Q: What is the target, and where does the binder sit?

A: It is marginal zone B and B1-cell-specific protein. The site comprises a short strand, nearby loops and the start of the chain. A structure prediction model supplies every structure and outcome here; nothing is measured.

Q: The target sequence is: MRFETPKMNEEEQHSQHTPKSFAMTCDFCTAIAFQMSNALRKAEDKRPSLKGKPLPESDYLDVFETVCDKSWDDYGLKTVNGVNRLSGPGLEAKDFPGMMQGGGKWPGRLAQKCGNLVGDIGEDELYEEYRETRDLFNYLCKEYTKDCVKKDKQEL

The starting 65-residue minibinder is: EPRVQIISLKEWKEIRRKGNFSYFMVPIKESEIKDIQERLKDVEGYQFYIVKDEEGKWNLIIIKL

The two are predicted to dock like this:
Amino acid sequence: MRFETPKMNEEEQHSQHTPKSFAMTCDFCTAIAFQMSNALRKAEDKRPSLKGKPLPESDYLDVFETVCDKSWDDYGLKTVNGVNRLSGPGLEAKDFPGMMQGGGKWPGRLAQKCGNLVGDIGEDELYEEYRETRDLFNYLCKEYTKDCVKKDKQEL
Amino acid sequence: EPRVQIISLKEWKEIRRKGNFSYFMVPIKESEIKDIQERLKDVEGYQFYIVKDEEGKWNLIIIKL
Repeated sequence: MRFETPKMNEEEQHSQHTPKSFAMTCDFCTAIAFQMSNALRKAEDKRPSLKGKPLPESDYLDVFETVCDKSWDDYGLKTVNGVNRLSGPGLEAKDFPGMMQGGGKWPGRLAQKCGNLVGDIGEDELYEEYRETRDLFNYLCKEYTKDCVKKDKQEL
Repeated sequence: EPRVQIISLKEWKEIRRKGNFSYFMVPIKESEIKDIQERLKDVEGYQFYIVKDEEGKWNLIIIKL
């Protein structure tokens, strides 16, 4: 009996680490929204004396200084029903059976997009949006980037 | 020591952190472990590990050398 081994060369791996499809583009944003929301939730949970009031600025600034650097080691490529998806915490593809290809350039690509979003939006705005719904997915992925919004036909 | 080692998740995370490599993570059943170890013991050009993840599920790690 033989294992099925993915036959992706280094050029294909490099290309696959850059989100080119709608599915991968949305998966990247979803992962980033998940990790930001999770990090903010954990920071708030460490401050029960606030009784649900917002974190001080220094607390959420610390969250955003670190979340983009170290959140990505468990992510990788998984083929689900013939479509390449990002798999990992907070992503639909994690729950599908199959081989995951991890490591390589995945942490760096996710870290870069995460950092670009923090830089473009700002920590204050991100935290304020987090406070509205406790989940940054809709704001980041459907409103700001639209990475999870399909463009059907020309609207304009 | 066996060519296809069972390691802890902590050991796997350390190996992953220290290296700069791609790997494949393949779900396996506990009942398959002995057979996998026997079948892969002579396969060259790869490094193999077996690890139980945080959810208690077994995985085969495959690294091309």

How do they meet?

A: The binder's second strand pairs with the target's Met100–Gly102 strand through backbone hydrogen bonds. Alongside are the target's hydrophobic Phe3, Pro6 and Met99, and its charged Asp73, Asp74 and Lys94.

Q: How does the binder mutant F24Q compare with the start in affinity?

A: It is predicted to fall far short. Phe24, on the pairing strand, rests against the target's Pro6, Met99 and Gln101. With glutamine, no reliable complex emerges, perhaps because a polar amide suits this largely nonpolar patch poorly.

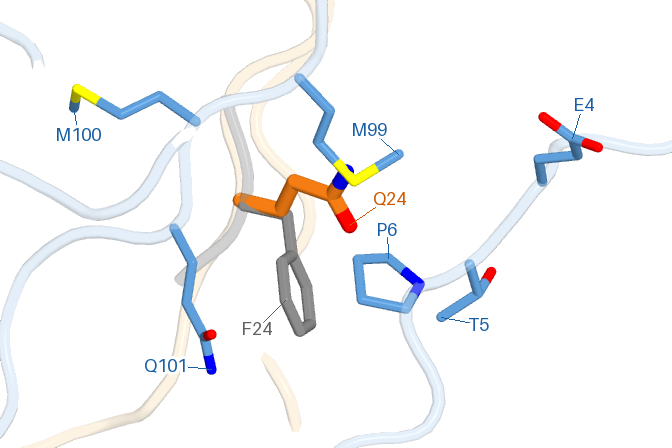
F24Q overlaid on the earlier pose near target Pro6, Met99 and Gln101, with the old side chain gray, the new orange and target residues blue. These views use one predicted model apiece and draw its polar contacts as dashes; some don't hold up in repeat predictions, and the text doesn't count them.

Q: Would you expect F24A to destabilise the complex?

A: Yes, severely, with no dependable docking predicted. Alanine is nonpolar but tiny, which suggests that the patch also needs bulk to cover it.

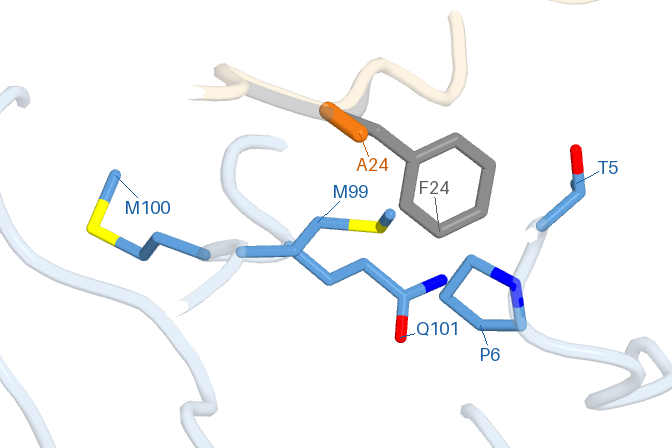
F24A overlaid on the earlier pose near target Pro6, Met99 and Gln101.

Q: Does R16H with E55W undermine what the start does well?

A: Yes, predicted binding drops sharply. Arg16, in the binder's first helix, hydrogen-bonds to the target's Asp73 backbone and forms a salt bridge with Asp74. The binder's loop residue Glu55 pairs with the target's Lys94. The mutant loses both charges and has no clear placement; either replacement could be responsible.

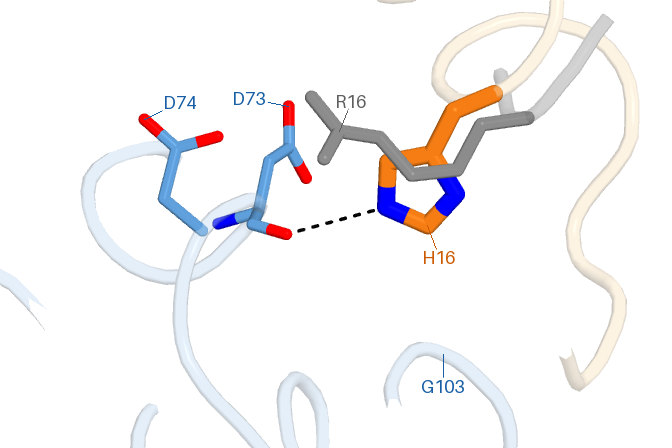
R16H near target Asp73, Asp74 and Gly103.

Q: Say whether R16L with F24L raises binding.

A: It doesn't; predicted binding is far lower, and the binder finds no settled position. Leucine can neither pair with the target's Asp74 nor offer an aromatic face to its Pro6, so both replacements are suspects.

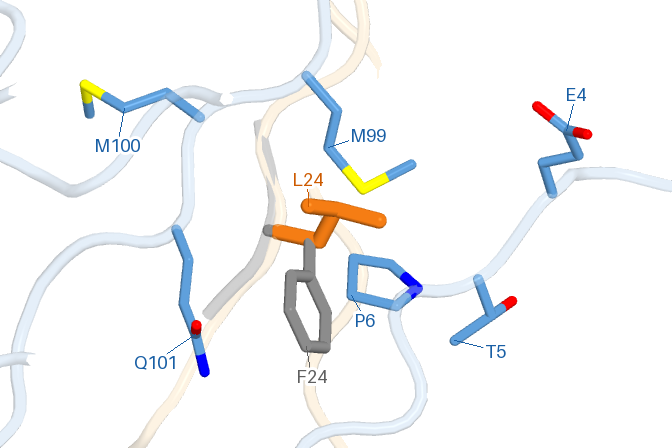
F24L overlaid on the earlier pose near target Pro6, Met99 and Gln101.

Q: How does R16E with F24L compare with the start?

A: It falls short in predicted affinity. Glu16 brings negative charge beside the target's Asp73 and Asp74, while Leu24 keeps only the Gln101 contact. The binder's Lys13 now forms a salt bridge with Asp74, which may explain why the loss is milder than the previous mutant's.

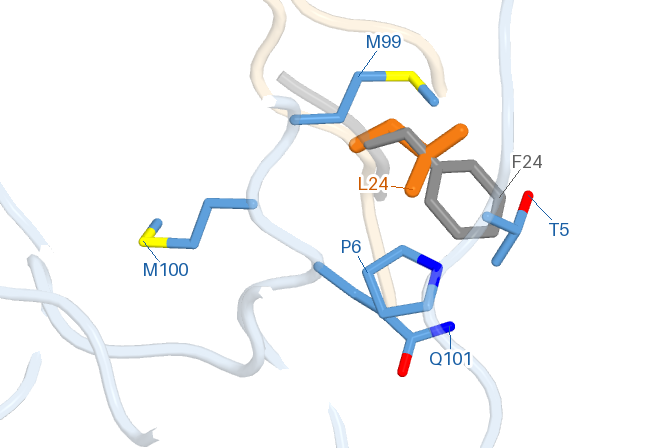
F24L near target Pro6, Met99 and Gln101.

Q: Would F24P destabilise the complex?

A: Yes, it is expected to be far less stable, with no credible binding arrangement. Proline removes the aromatic ring and may also distort the pairing strand.

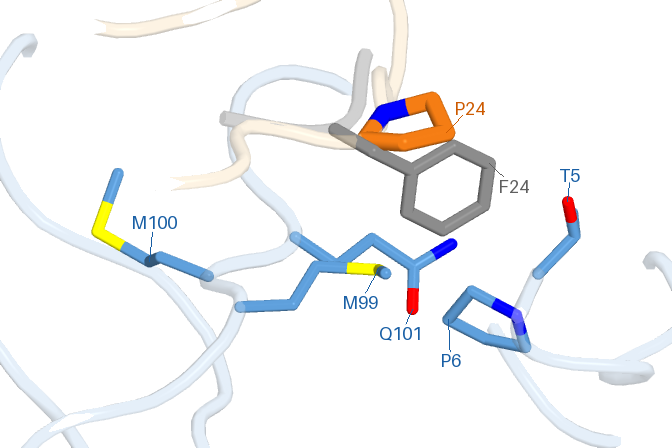
F24P overlaid on the earlier pose near target Pro6, Met99 and Gln101.

Q: Does R16H with L40I undermine the interface?

A: Yes, badly, in the prediction, and the docking becomes uncertain. Leu40, in the binder's second helix, touches the target's Phe3. Isoleucine is similarly hydrophobic, so losing arginine's charge and reach seems the likelier cause, though neither replacement is tested alone.

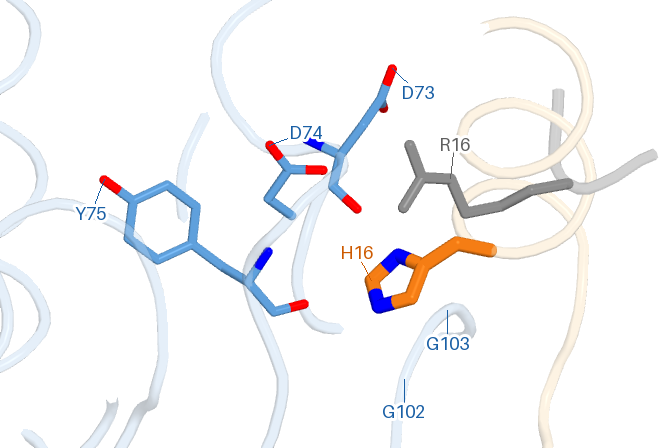
R16H near target Asp73, Asp74 and Tyr75.

Q: Say whether F21L with V26R raises binding.

A: It doesn't; predicted binding is about flat. The binder's loop residue Phe21 has a backbone hydrogen bond to the target's Gly104, which Leu21 only grazes. Arg26 lies against the target's Met99, as valine does. New contacts from binder Tyr23, Phe48 and Ile62 may offset the lost bond. The start remains the best design so far.

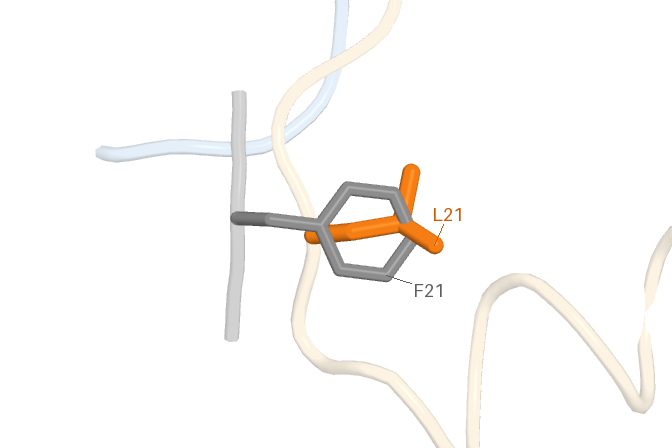
F21L, with no target residue close enough to draw.

Q: How does S22Y with Y23N compare?

A: Its predicted affinity is far lower. On the pairing strand, Ser22 just brushes the target, while Tyr23 lies over the target's Gly102 and Gly103 and shares a backbone hydrogen bond with Gly102. Glycines leave a flat surface that suits a ring. The mutant has no convincing placement, perhaps from losing that ring or from crowding at position 22.

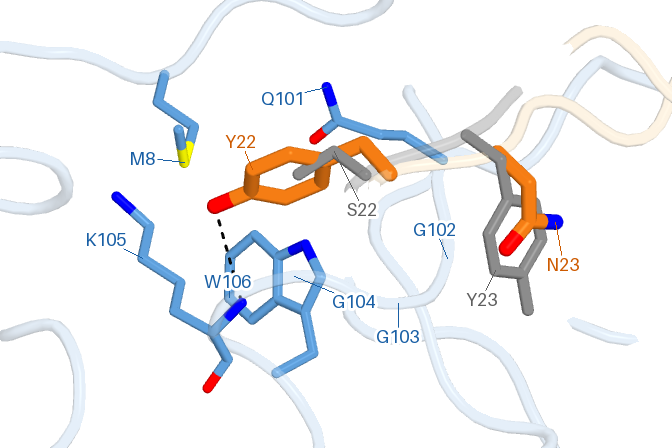
S22Y and Y23N near target Gln101, Gly102, Gly103 and Gly104.

Q: Would you expect Y23Q with R39M to destabilise the complex?

A: Yes, greatly; the model cannot dock it reliably. Arg39, in the binder's second helix, has no lasting target contact, so suspicion falls mainly on the missing tyrosine.

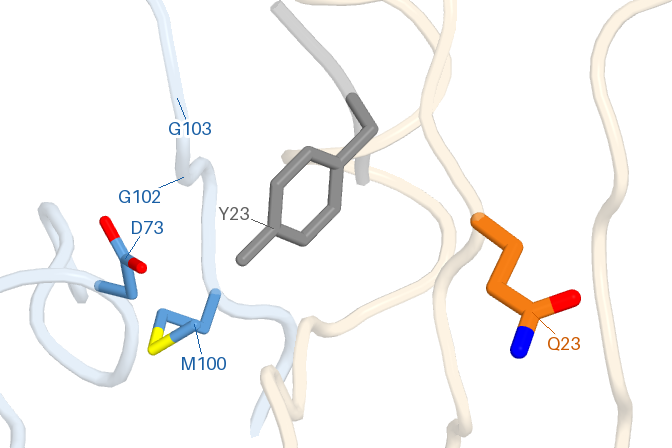
Y23Q overlaid on the earlier pose near target Asp73, Met100, Gly102 and Gly103.

Q: Does M25Q with R39L undermine the interface?

A: No, it improves predicted binding and becomes the best design so far. On the pairing strand, Gln25 keeps methionine's backbone hydrogen bond and packing with the target's Met100. Leu39, like arginine, makes no persistent contact. These contacts don't explain the gain or show which replacement provides it.

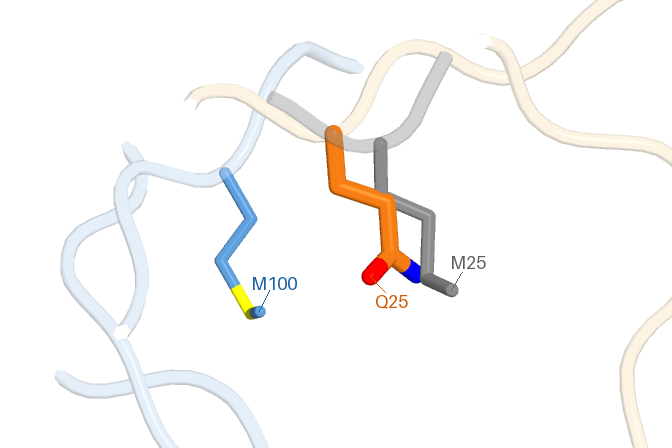
M25Q beside target Met100.

Q: Say whether adding P27E raises binding.

A: It does, as modelled, and it is carried forward. Pro27, on the pairing strand, touches the target's Gly98. Glu27 gives up that contact, and the binder shifts. Removing proline's backbone constraint might allow a better fit, but no new glutamate contact accounts for it.

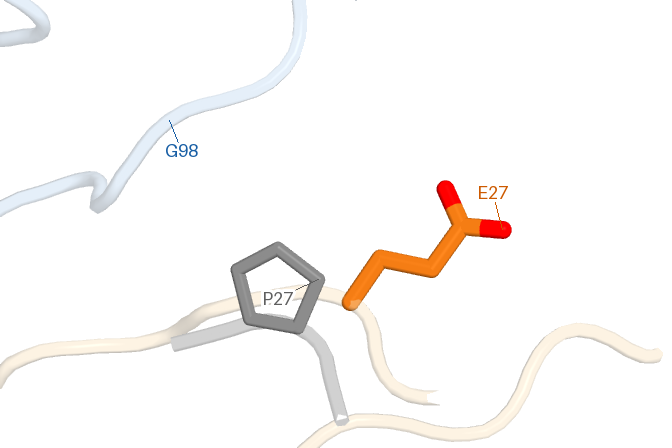
P27E near target Gly98.

Q: How does Y23Q with Q25T compare with the best design so far?

A: It is predicted to fall far short, without a trustworthy complex. By now, the binder's Tyr23 also touches the target's Met100 and hydrogen-bonds to the Asp73 backbone. Glutamine probably cannot do all that, though threonine may also disturb position 25's packing on Met100.

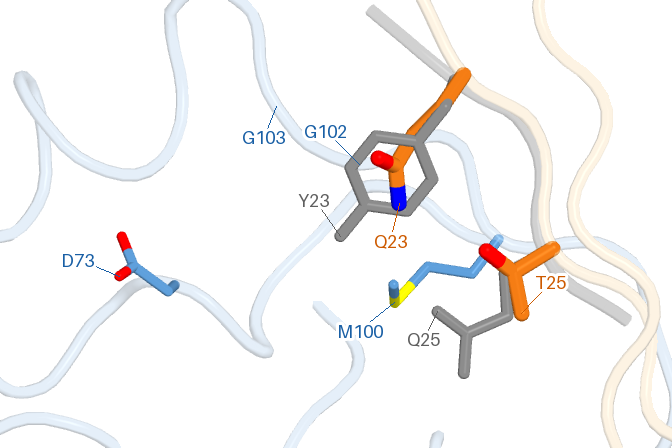
Y23Q and Q25T overlaid on the earlier pose near target Asp73, Met100, Gly102 and Gly103.

Q: Would V43D with G45E destabilise the complex?

A: No, the prediction is a more stable complex, and both replacements are kept. These binder loop positions have no regular target contact before or after. Elsewhere, binder Phe24 gains packing against the target's Thr5 and Pro6, and binder Phe48 against its Phe3. The benefit therefore looks indirect and cannot be assigned to either replacement.

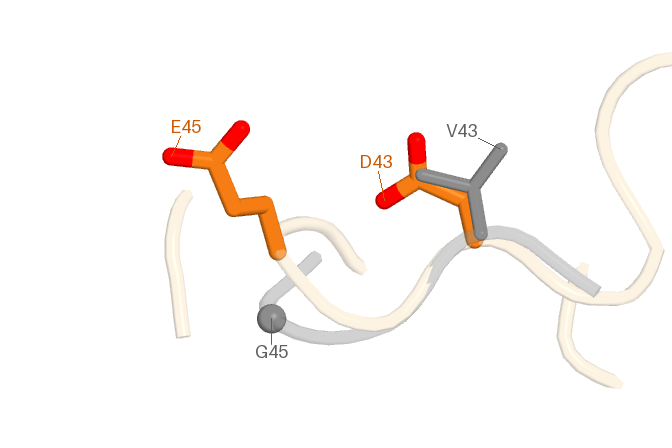
V43D and G45E, with the old binder overlaid on the new pose and no target residue close enough to draw.

Q: Does R16L with V26W undermine the best design so far?

A: Yes, predicted binding is far weaker, with no well-defined docking. Leucine cannot make Arg16's polar bonds to the target's Asp73 and Asp74, and tryptophan may be too broad for Val26's place against the target's Met99.

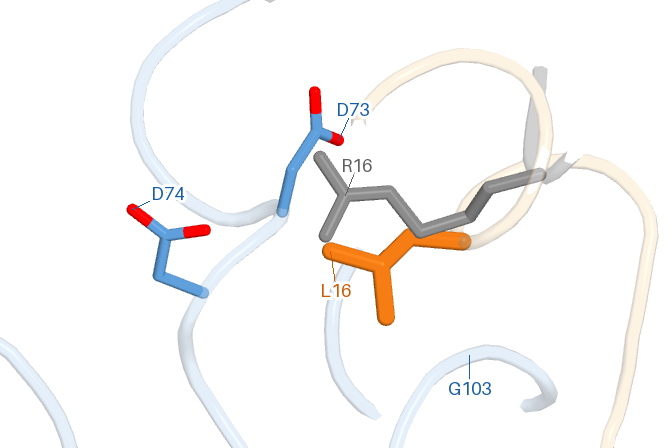
R16L near target Asp73, Asp74 and Gly103.

Q: Say whether I62E raises binding.

A: It doesn't; it lowers predicted binding. Ile62, on the binder's fourth strand, nestles against the target's Phe3. Glu62 instead forms a salt bridge with the target's Arg2, and binder Phe48 also loses its Phe3 contact. The charge pair apparently cannot repay the lost hydrophobic packing.

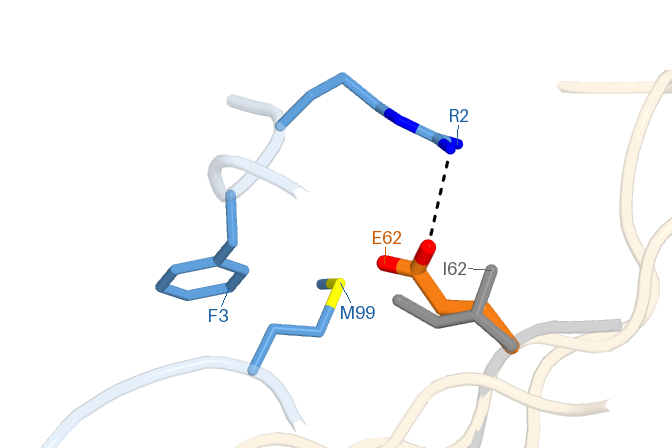
I62E near target Arg2, Phe3 and Met99.

Q: How does Y23Q with L60F compare?

A: Its expected affinity is far lower, and its placement is unresolved. Leu60, on the binder's fourth strand, no longer contacts the target consistently. Its replacement could matter, but losing Tyr23's ring and hydroxyl fits the earlier mutants at position 23.

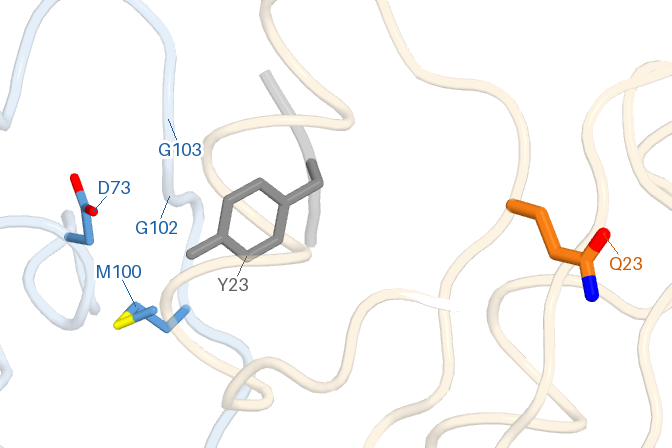
Y23Q overlaid on the earlier pose near target Asp73, Met100, Gly102 and Gly103.

Q: Would F24V with Q25V destabilise the complex?

A: Yes, the predicted loss is large. Val25 preserves the backbone bond and packing with the target's Met100, but Val24 reaches only Met99, losing Thr5, Pro6 and Gln101. Valine suits strands, yet seems too small to replace this ring.

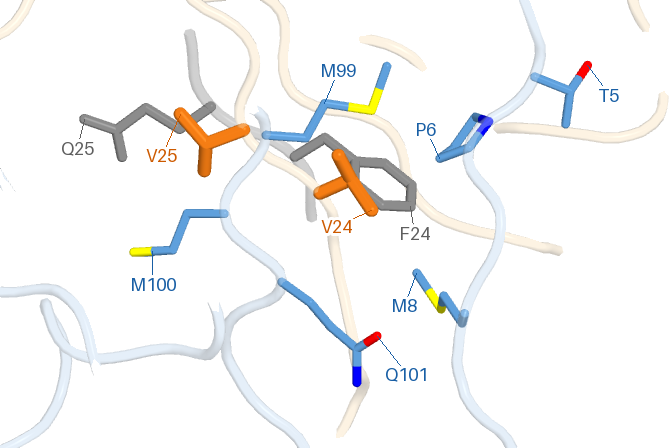
F24V and Q25V near target Thr5, Pro6, Met99, Met100 and Gln101.

Q: Which design is best overall?

A: The one carrying M25Q, P27E, R39L, V43D and G45E, predicted to bind far better than the start, with a confidently modelled interface.

Its sequence is: EPRVQIISLKEWKEIRRKGNFSYFQVEIKESEIKDIQELLKDDEEYQFYIVKDEEGKWNLIIIKL

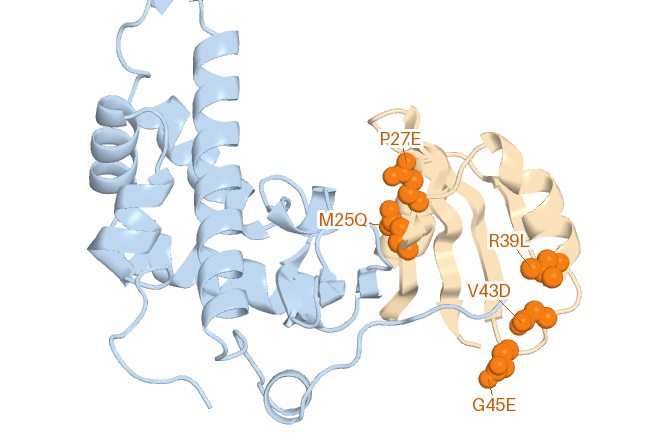
The final complex, with the target pale blue, the binder pale orange and side chains that differ from the start as orange spheres.

Q: What does this target want from a binder?

A: The predictions favor a strand paired with the target's Met100 and Gly102 and carrying two aromatic rings. Binder Tyr23 covers the target's glycines and bonds to its Asp73 backbone, while Phe24 spans Thr5, Pro6, Met99 and Gln101. Phe24 has the most direct support, since three single replacements each cause large predicted losses. Glutamine serves at binder position 25, and glutamate is preferred to proline at 27.

Around the strand, they favor binder Arg16 facing the target's two aspartates, although it is never replaced alone. They also favor hydrophobic cover for the start of the target's chain: in the final model, binder Phe48 and Ile62 meet Phe3, and Leu39 and Leu40 meet Met1. Binder Glu55 keeps its salt bridge to Lys94, of uncertain importance.

The things to avoid are smaller or non-aromatic side chains at binder positions 23 and 24, losing the positive charge at 16, and trading the packing at 62 for a salt bridge.